The target was a pentapeptide repeat-containing protein from Anaerolineae.

Target sequence: MSQKVSREQVEKVVTSAYPKRPQLNGADLSGLDLTGMNLMGADLVEANLSGANLSEVMLGGADLRRANLRGAILTGAGLVKADLRGADLKETDLSETMLRSAKYNGTTIWPDGFDPASAGAVFED

Starting nanobody, numbered sequentially along the chain: QVQLVESGGGLVQAGGSLRLSCAASGSISNFQAIGWYRQAPGKQRELVAAIYFDGDIEYADSVKGRFTLSRDNAKNTVYLQMNSLKPEDTAVYYCNVSPKRSYWGQGTQVTVSS

Predicted starting complex, target first:
Amino acid sequence: MSQKVSREQVEKVVTSAYPKRPQLNGADLSGLDLTGMNLMGADLVEANLSGANLSEVMLGGADLRRANLRGAILTGAGLVKADLRGADLKETDLSETMLRSAKYNGTTIWPDGFDPASAGAVFED
Amino acid sequence: QVQLVESGGGLVQAGGSLRLSCAASGSISNFQAIGWYRQAPGKQRELVAAIYFDGDIEYADSVKGRFTLSRDNAKNTVYLQMNSLKPEDTAVYYCNVSPKRSYWGQGTQVTVSS
């Protein structure tokens, strides 16, 4: 069995990066419990967050372009001004998620029935 | 843990002014948004004004030019100055700090009579 990447390991990446953006681009964070973590401004381009628990996570200003968020729990998460262009949010729980000024485009995949414009997200090629 | 105490609501005639205050019991850090929301009877809770983590301030279209959000960091207090009040501004006003638990206080009633 492979060892699960721990929340503490991610916290170390965040702490070691300060005051720069945490570098998590391309990282496999699938299935992790990242509840309440401060990931503001993180570089998460093409990161795998599928099935992760991101409840109440702070992702303001994070770069999530082409990230895999399929099935993630984002309940109460902050995504203000995050870049979601090309991200896969299919089957995510976006209950009470803050999406004001988040960017999305035609390749961004949303949960069925979700209207990003009504949530304050901005379409941007 | 931070507690939020709203004050300043009341009954006012149309055209009048009120100033709402939201005092935090502790230091507020690492937030996405701090601001005011309101809920009128039979309607969903809606944003009135918020200051975001990067300092941007957003107002609902219905209140632009009439309401001013400000923050006193030394007092951990957020203010909403409401001028030129209309009966449609009648609602319970809530202060909120998001996403850290999305705390909602008890709210403060604003009633604007015509």

Nothing here was measured: all structures and outcomes came from computational prediction.

The first candidate put phenylalanine in place of Ser98, a CDR3 residue that lay against the target's Met98. The mutation was predicted to make the nanobody bind better, and it was kept. The ring retained that contact and reached the target's Gly76, Ala77 and Gly78, probably covering a patch of small residues that serine was too short to fill.

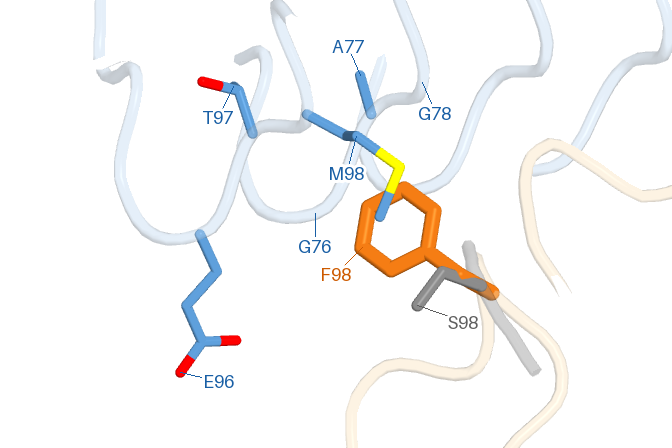
Phenylalanine in place of Ser98 beside target Gly76, Ala77, Gly78 and Met98, with the old side chain gray, the new one orange and the target's residues blue. In every panel, a dashed line is a polar contact in that particular model; only those that persist from model to model count as bonds in the text.

Next came methionine in place of Pro99 and tyrosine in place of Lys100, both in CDR3. The proline had rested on the target's Glu56 and Met58, while the lysine only grazed Glu56. The pair tended to worsen modelled binding and was dropped. Tyr100 reached the target's Met58, but Met99 hardly touched it, and the binder's Asn30 lost a hydrogen bond to target Asn38. Those losses may have outweighed the gains.

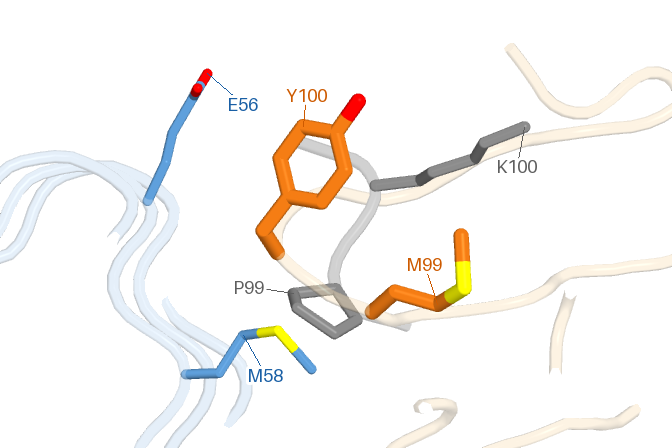
Methionine in place of Pro99 and tyrosine in place of Lys100 near target Glu56 and Met58.

Three mutations followed: arginine in place of Ser29 in CDR1, isoleucine in place of Tyr52 in CDR2, and glutamate in place of Pro99. The serine had no stable contact, the tyrosine touched the target's Val80, Met98 and Arg100, and the proline its Glu56 and Met58. This mutant was expected to bind far less avidly than the best design so far. It had no reliable pose, so repulsion between Glu99 and the target's Glu56 was only one possible cause.

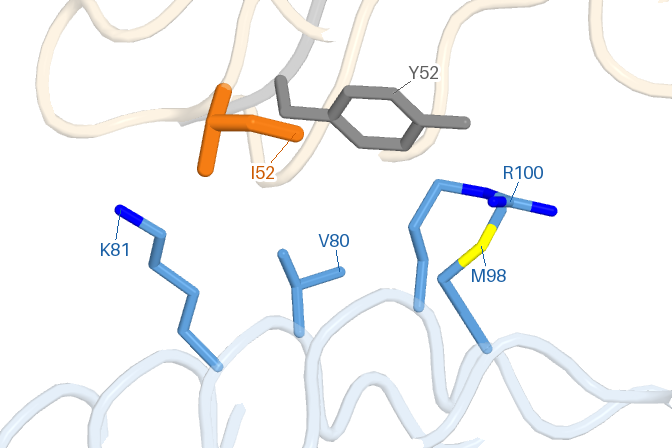
Isoleucine in place of Tyr52 near target Val80, Lys81, Met98 and Arg100.

Another candidate had tryptophan in place of Glu58, which formed a salt bridge from CDR2 to the target's Arg100. Predicted binding was about the same, and the mutation was set aside. Tryptophan still lay against that arginine, suggesting that an aromatic face could substitute for the charge pair.

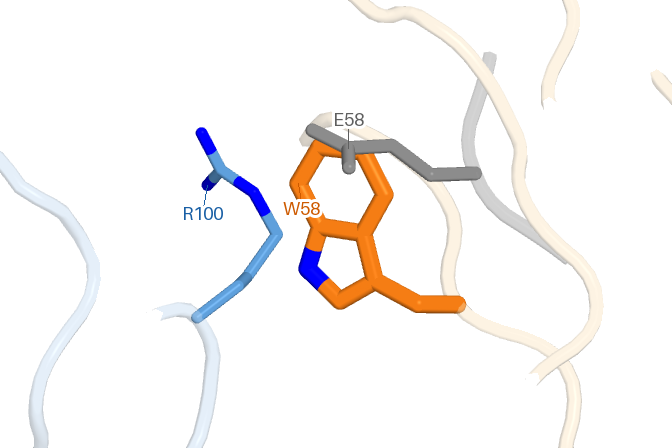
Tryptophan in place of Glu58 beside target Arg100.

Tryptophan in place of Glu58 was then combined with glutamate in place of Gln32 and aspartate in place of Tyr52. Gln32, in CDR1, had touched the target's Met58 and Gly78 and hydrogen-bonded to its Gly60 backbone. The other two had shared target Arg100, with the tyrosine also on Val80 and Met98. The combination tended to improve computed binding, and all three were carried forward. Glu32 hydrogen-bonded to the target's backbone at Leu59, Gly60, Leu79 and Val80, Asp52 formed a salt bridge to its Lys81, and Trp58 lay on its Arg100. Carboxylates suit both backbone NH groups and lysine, which plausibly explained the gain, though neither acid was tested alone.

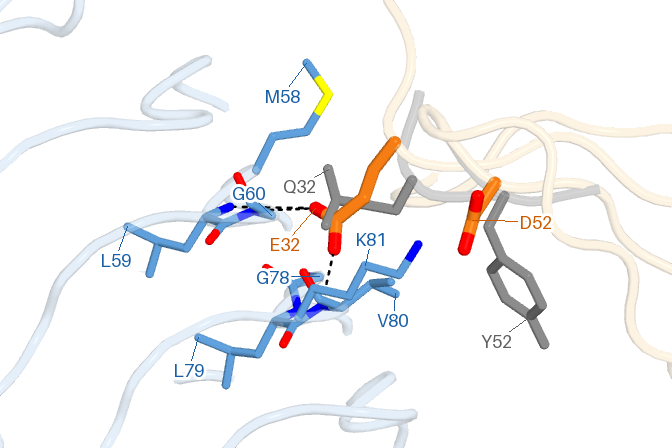
Glutamate in place of Gln32 and aspartate in place of Tyr52 near target Leu59, Gly60, Leu79, Val80 and Lys81.

The next candidate had asparagine in place of Glu32, with its four backbone partners, and aspartate in place of Phe53, a CDR2 residue resting on the target's Met40, Gly60, Val80 and Lys81. This mutant was predicted to bind far less avidly, and no trustworthy pose emerged. Asparagine may have been too short for the backbone site, and aspartate too polar for the patch under the ring.

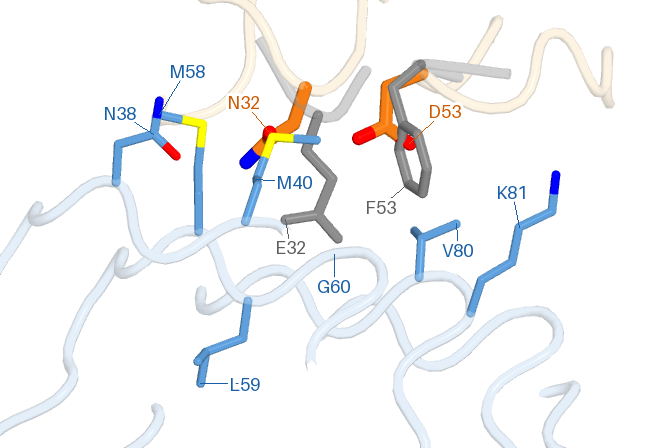
Asparagine in place of Glu32 and aspartate in place of Phe53, overlaid on the earlier pose near target Met40, Gly60 and Val80.

Glutamine in place of Asp52 altered a residue that touched the target's Val80 and paired with its Lys81. The change made the nanobody a worse predicted binder. Glutamine kept the Val80 contact but lost the salt bridge, so the negative charge probably mattered.

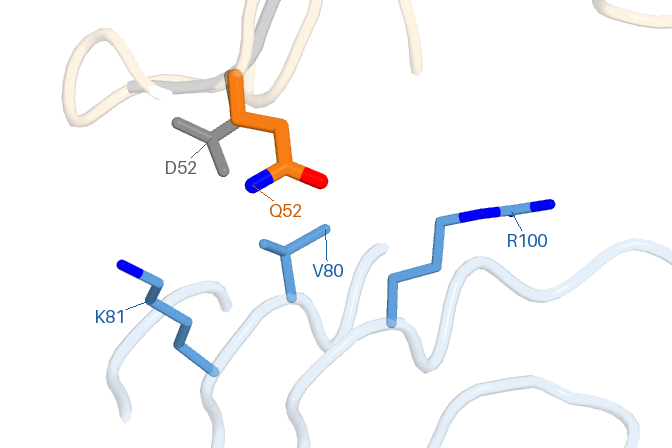
Glutamine in place of Asp52 near target Val80, Lys81 and Arg100.

Leucine in place of Glu32, isoleucine in place of Asp52 and asparagine in place of Trp58 changed the residues engaging the target's backbone, Lys81 and Arg100, respectively. Together they greatly worsened modelled binding and left the pose uncertain. A likely reason was that neither hydrocarbon side chain could supply the polar bonds of the acid it replaced.

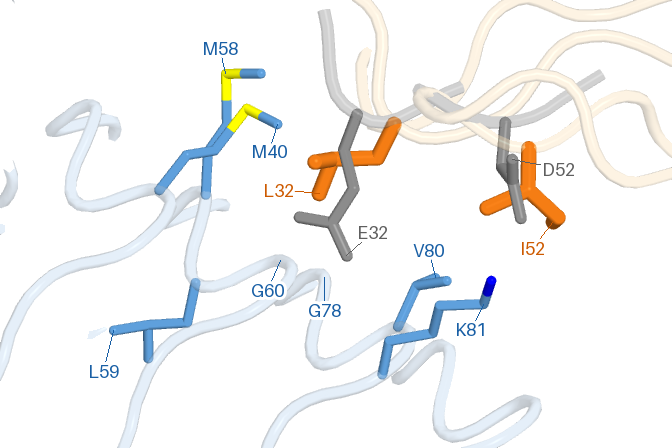
Leucine in place of Glu32 and isoleucine in place of Asp52 near target Leu59, Gly60, Val80 and Lys81.

Then came arginine in place of Asp52, tyrosine in place of Phe53 and arginine in place of Lys100. The old residues had respectively paired with the target's Lys81, covered its Met40, Gly60 and Val80, and brushed its Glu56. The mutant was expected to bind far less avidly and could not be placed with confidence. A positive charge facing the target's Lys81 was the most obvious suspect.

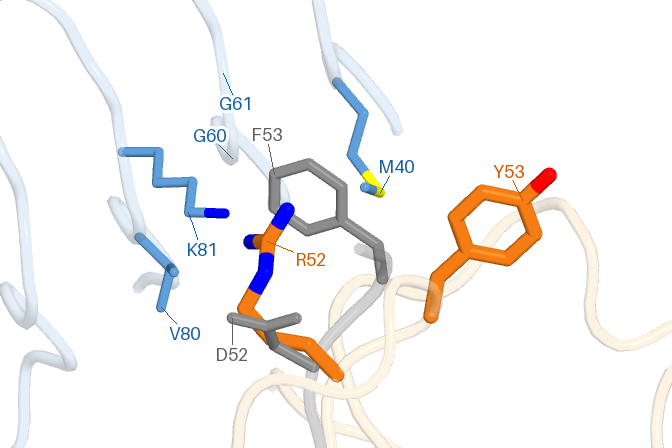
Tyrosine in place of Phe53 and arginine in place of Asp52 near target Met40, Gly60, Val80 and Lys81.

Asparagine in place of Phe53 was paired with proline in place of Lys100, changing the ring on the target's Met40 and Val80 and the lysine at the edge of its Glu56. The computed result was a far worse binder. Pro100 touched that glutamate, but Asn53 made no lasting contact, and the binder's Asp52 and Asp56 both lost their salt bridges to target Lys81. The ring may have been holding CDR2 in position.

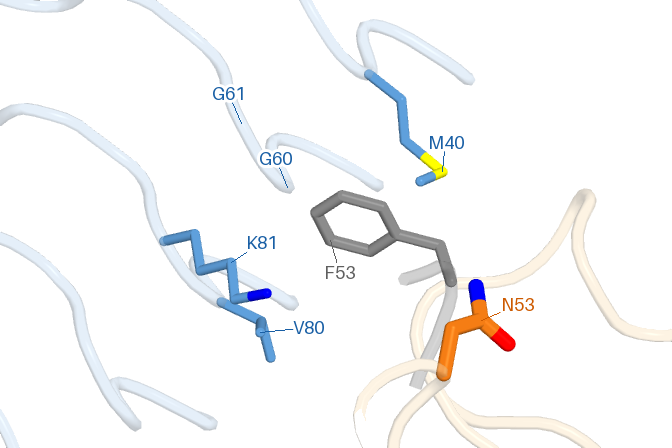
Asparagine in place of Phe53 near target Met40, Gly60, Val80 and Lys81.

The following candidate had tyrosine in place of Phe31 in CDR1 and alanine in place of Pro99. Phe31 had skimmed the target's Met40 and Met58, and Pro99 had touched its Glu56, Met58 and Gly78. These tended to worsen predicted binding. Tyr31 remained peripheral, Ala99 kept only target Met58, and the binder's Arg101 lost hydrogen bonds to the target's Gly36 and Glu56 backbone. CDR3 may have shifted unfavorably.

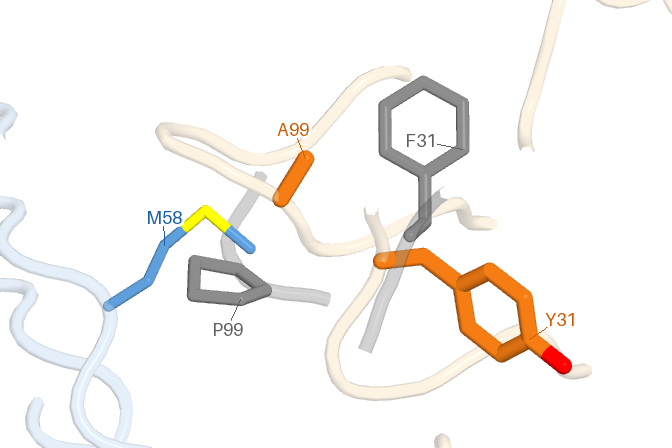
Alanine in place of Pro99 and tyrosine in place of Phe31 near target Met58.

Leucine in place of Ala33, in CDR1, came with tyrosine in place of Lys100. The old residues had made only glancing contact with the target's Met98 and Glu56, respectively. This mutant was expected to bind more avidly than the best design so far, and both mutations stayed. Leu33 settled against target Met98, while Tyr100 had no steady partner. Better hydrophobic packing was a plausible, though unisolated, explanation.

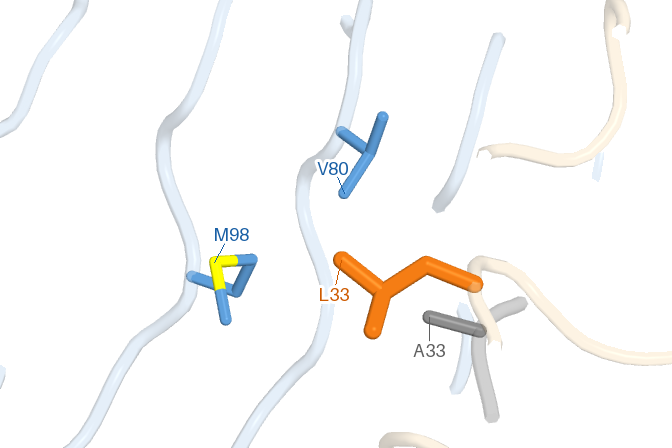
Leucine in place of Ala33 near target Val80 and Met98.

Next were arginine in place of Phe31, tyrosine in place of Asp52 and leucine in place of Phe53. These positions had contacted the target's Met58, its Lys81, and its patch around Gly60 and Val80, respectively. The changes made predicted binding far worse, with no dependable pose. Giving up a salt bridge and two rings at once was probably too costly.

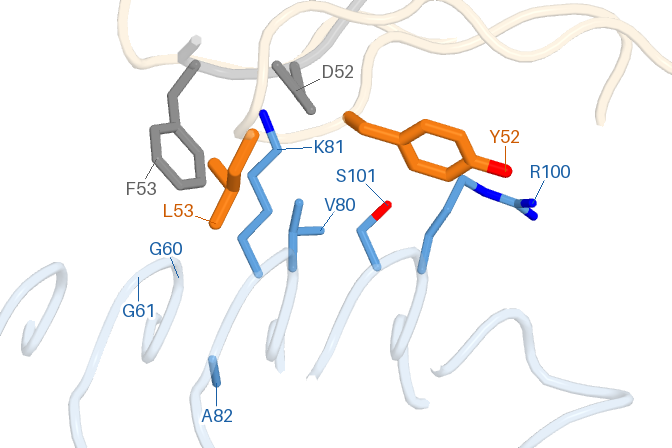
Leucine in place of Phe53 and tyrosine in place of Asp52, overlaid on the earlier pose near target Gly60, Val80 and Lys81.

Another candidate combined methionine in place of Ile34 in CDR1, threonine in place of Asp54 in CDR2, and methionine in place of Pro99. Ile34 had no regular contact, Asp54 paired with the target's Lys81, and Pro99 touched its Glu56, Met58, Ala77 and Gly78. The set tended to improve modelled binding and was adopted. Thr54 hydrogen-bonded to target Lys81, but Met34 made no steady contact and Met99 very little. Elsewhere, Leu33 reached the target's Arg100 and Tyr100 its Gly36. The contacts did not clearly explain the gain, and Met99 and Tyr100 had fared worse together in an earlier background.

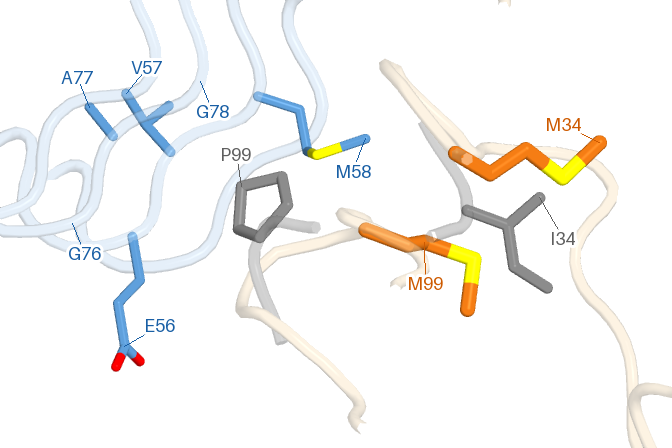
Methionine in place of both Pro99 and Ile34 near target Glu56, Met58, Ala77 and Gly78.

Phenylalanine in place of Glu32, leucine in place of Asp56 in CDR2, and serine in place of Tyr100 came next. The glutamate had bonded to the target's backbone, the aspartate to its Lys81, and the tyrosine had lain across its Gly36, Asn38 and Met58. The mutant was predicted to bind far less avidly and lacked a credible pose. Any of the three lost interactions could have contributed.

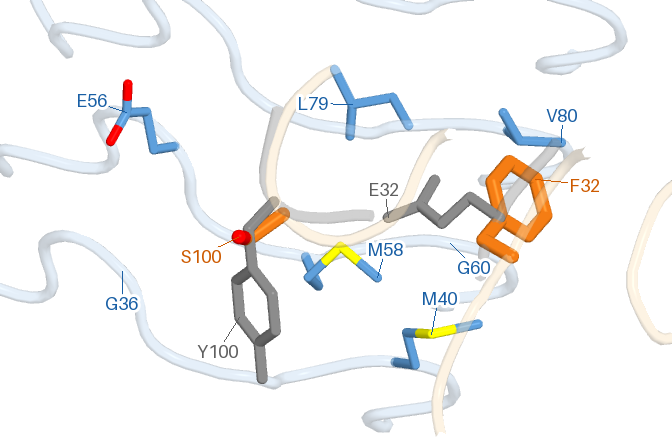
Phenylalanine in place of Glu32 and serine in place of Tyr100, overlaid on the earlier pose near target Gly36, Met58, Gly60 and Val80.

Glutamine in place of Glu32 and methionine in place of Phe53 altered the backbone-binding acid and the ring spanning the target's Met40, Gly60, Gly61, Val80 and Lys81. They made the nanobody a far worse binder in the prediction. Gln32 hydrogen-bonded to only Gly60 of the four target partners, and Met53 lost target Gly61 and Lys81. Similar size was apparently not enough, although the two effects could not be separated.

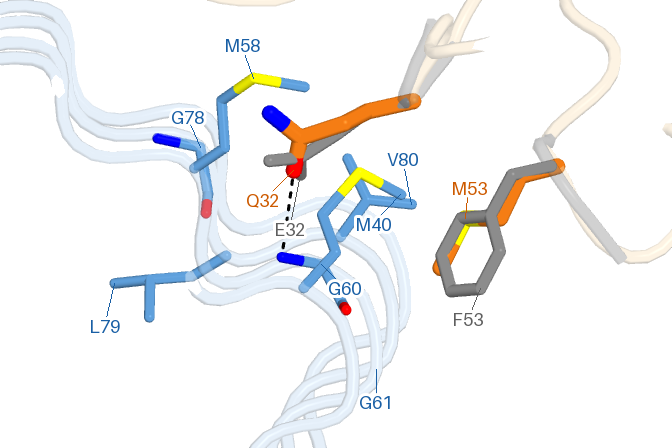
Glutamine in place of Glu32 and methionine in place of Phe53 near target Met40, Gly60, Gly61, Leu79 and Val80.

The next candidate had glycine in place of Asn30 in CDR1, leucine in place of Phe53 and threonine in place of Asp56. Asn30 had brushed the target's Asn38, Met40 and Met58, Phe53 had covered the patch around its Gly60, and Asp56 had paired with its Lys81. Computed binding worsened greatly, and the pose was unresolved. Loss of the ring and a salt bridge seemed likelier causes than loss of the marginal asparagine.

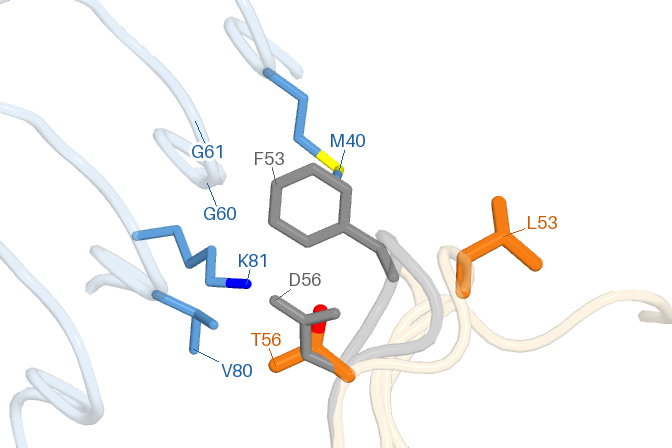
Leucine in place of Phe53 and threonine in place of Asp56, overlaid on the earlier pose near target Met40, Gly60, Val80 and Lys81.

Isoleucine in place of Thr54 changed a residue hydrogen-bonded to the target's Lys81. The mutant was expected to bind about as avidly as the best design so far and was not kept. Isoleucine scarcely touched the lysine, suggesting that the hydrogen bond added little while Asp52 and Asp56 remained.

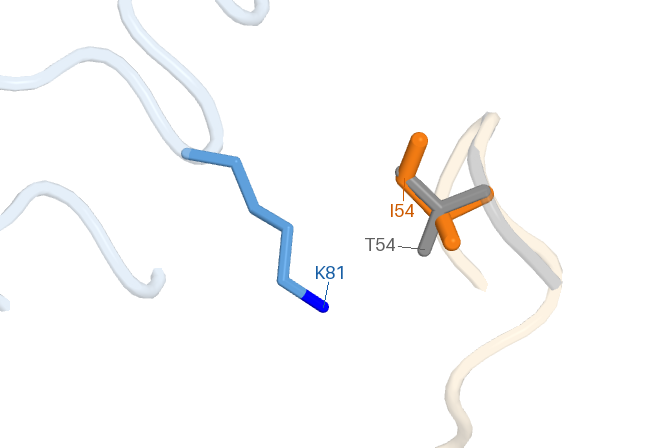
Isoleucine in place of Thr54 beside target Lys81.

Aspartate in place of Thr54, glutamate in place of Trp58 and lysine in place of Tyr100 restored three starting residues. The outgoing ones had contacted the target's Lys81, its Arg100, and its Gly36, Asn38 and Met58, respectively. The reversions made predicted binding far worse. Both acids formed salt bridges, and Lys100 touched target Met58 and hydrogen-bonded to the Gly36 backbone, so the contacts explained little. The two aromatic side chains may have become more valuable in this background.

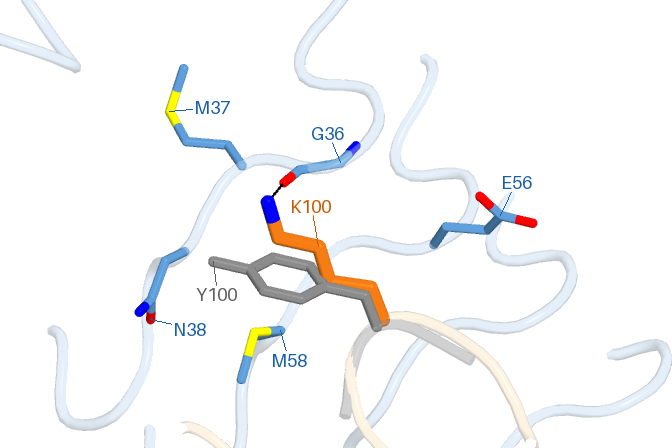
Lysine in place of Tyr100 near target Gly36, Asn38, Glu56 and Met58.

The best design overall carried Glu32, Leu33, Met34, Asp52, Thr54, Trp58, Phe98, Met99 and Tyr100. It had a confidently modelled interface and was predicted to bind far better than the starting nanobody.

Final sequence: QVQLVESGGGLVQAGGSLRLSCAASGSISNFELMGWYRQAPGKQRELVAAIDFTGDIWYADSVKGRFTLSRDNAKNTVYLQMNSLKPEDTAVYYCNVFMYRSYWGQGTQVTVSS

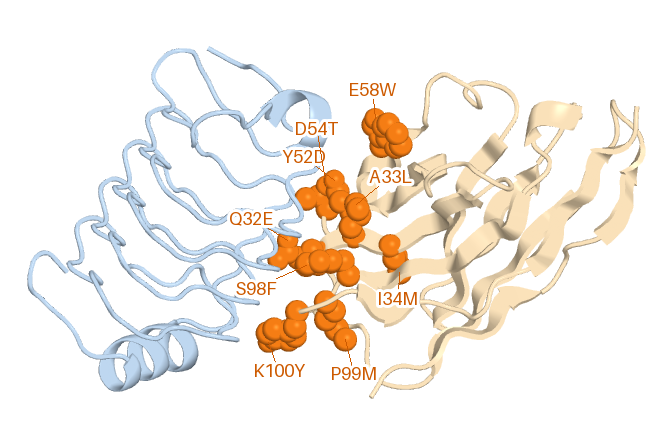
The whole final complex, with the target pale blue, the binder pale orange and side chains that differ from the start as orange spheres.

The predictions favored glutamate at binder position 32, bonded to the target's backbone at Leu59, Gly60, Leu79 and Val80, and phenylalanine at 53, covering its Met40, Gly60, Gly61 and Val80. Every candidate that replaced either fared far worse, though always with other mutations present. The target's Lys81 was best met by aspartates at 52 and 56, with position 54 more tolerant.

Around that core, the predictions favored large nonpolar or aromatic side chains: Phe98 on the target's Ala77, Gly78 and Met98, Leu33 on its Met98 and Arg100, Trp58 on its Arg100, and Tyr100 across its Gly36, Asn38 and Met58. Of these, only Phe98 showed a gain on its own, and the value of Met34 and Met99 remained unclear. The predictions argued against neutral or positive replacements for the acids at 32, 52 and 56, against giving up Phe53, and against assuming that extra salt bridges would make up for lost aromatic packing.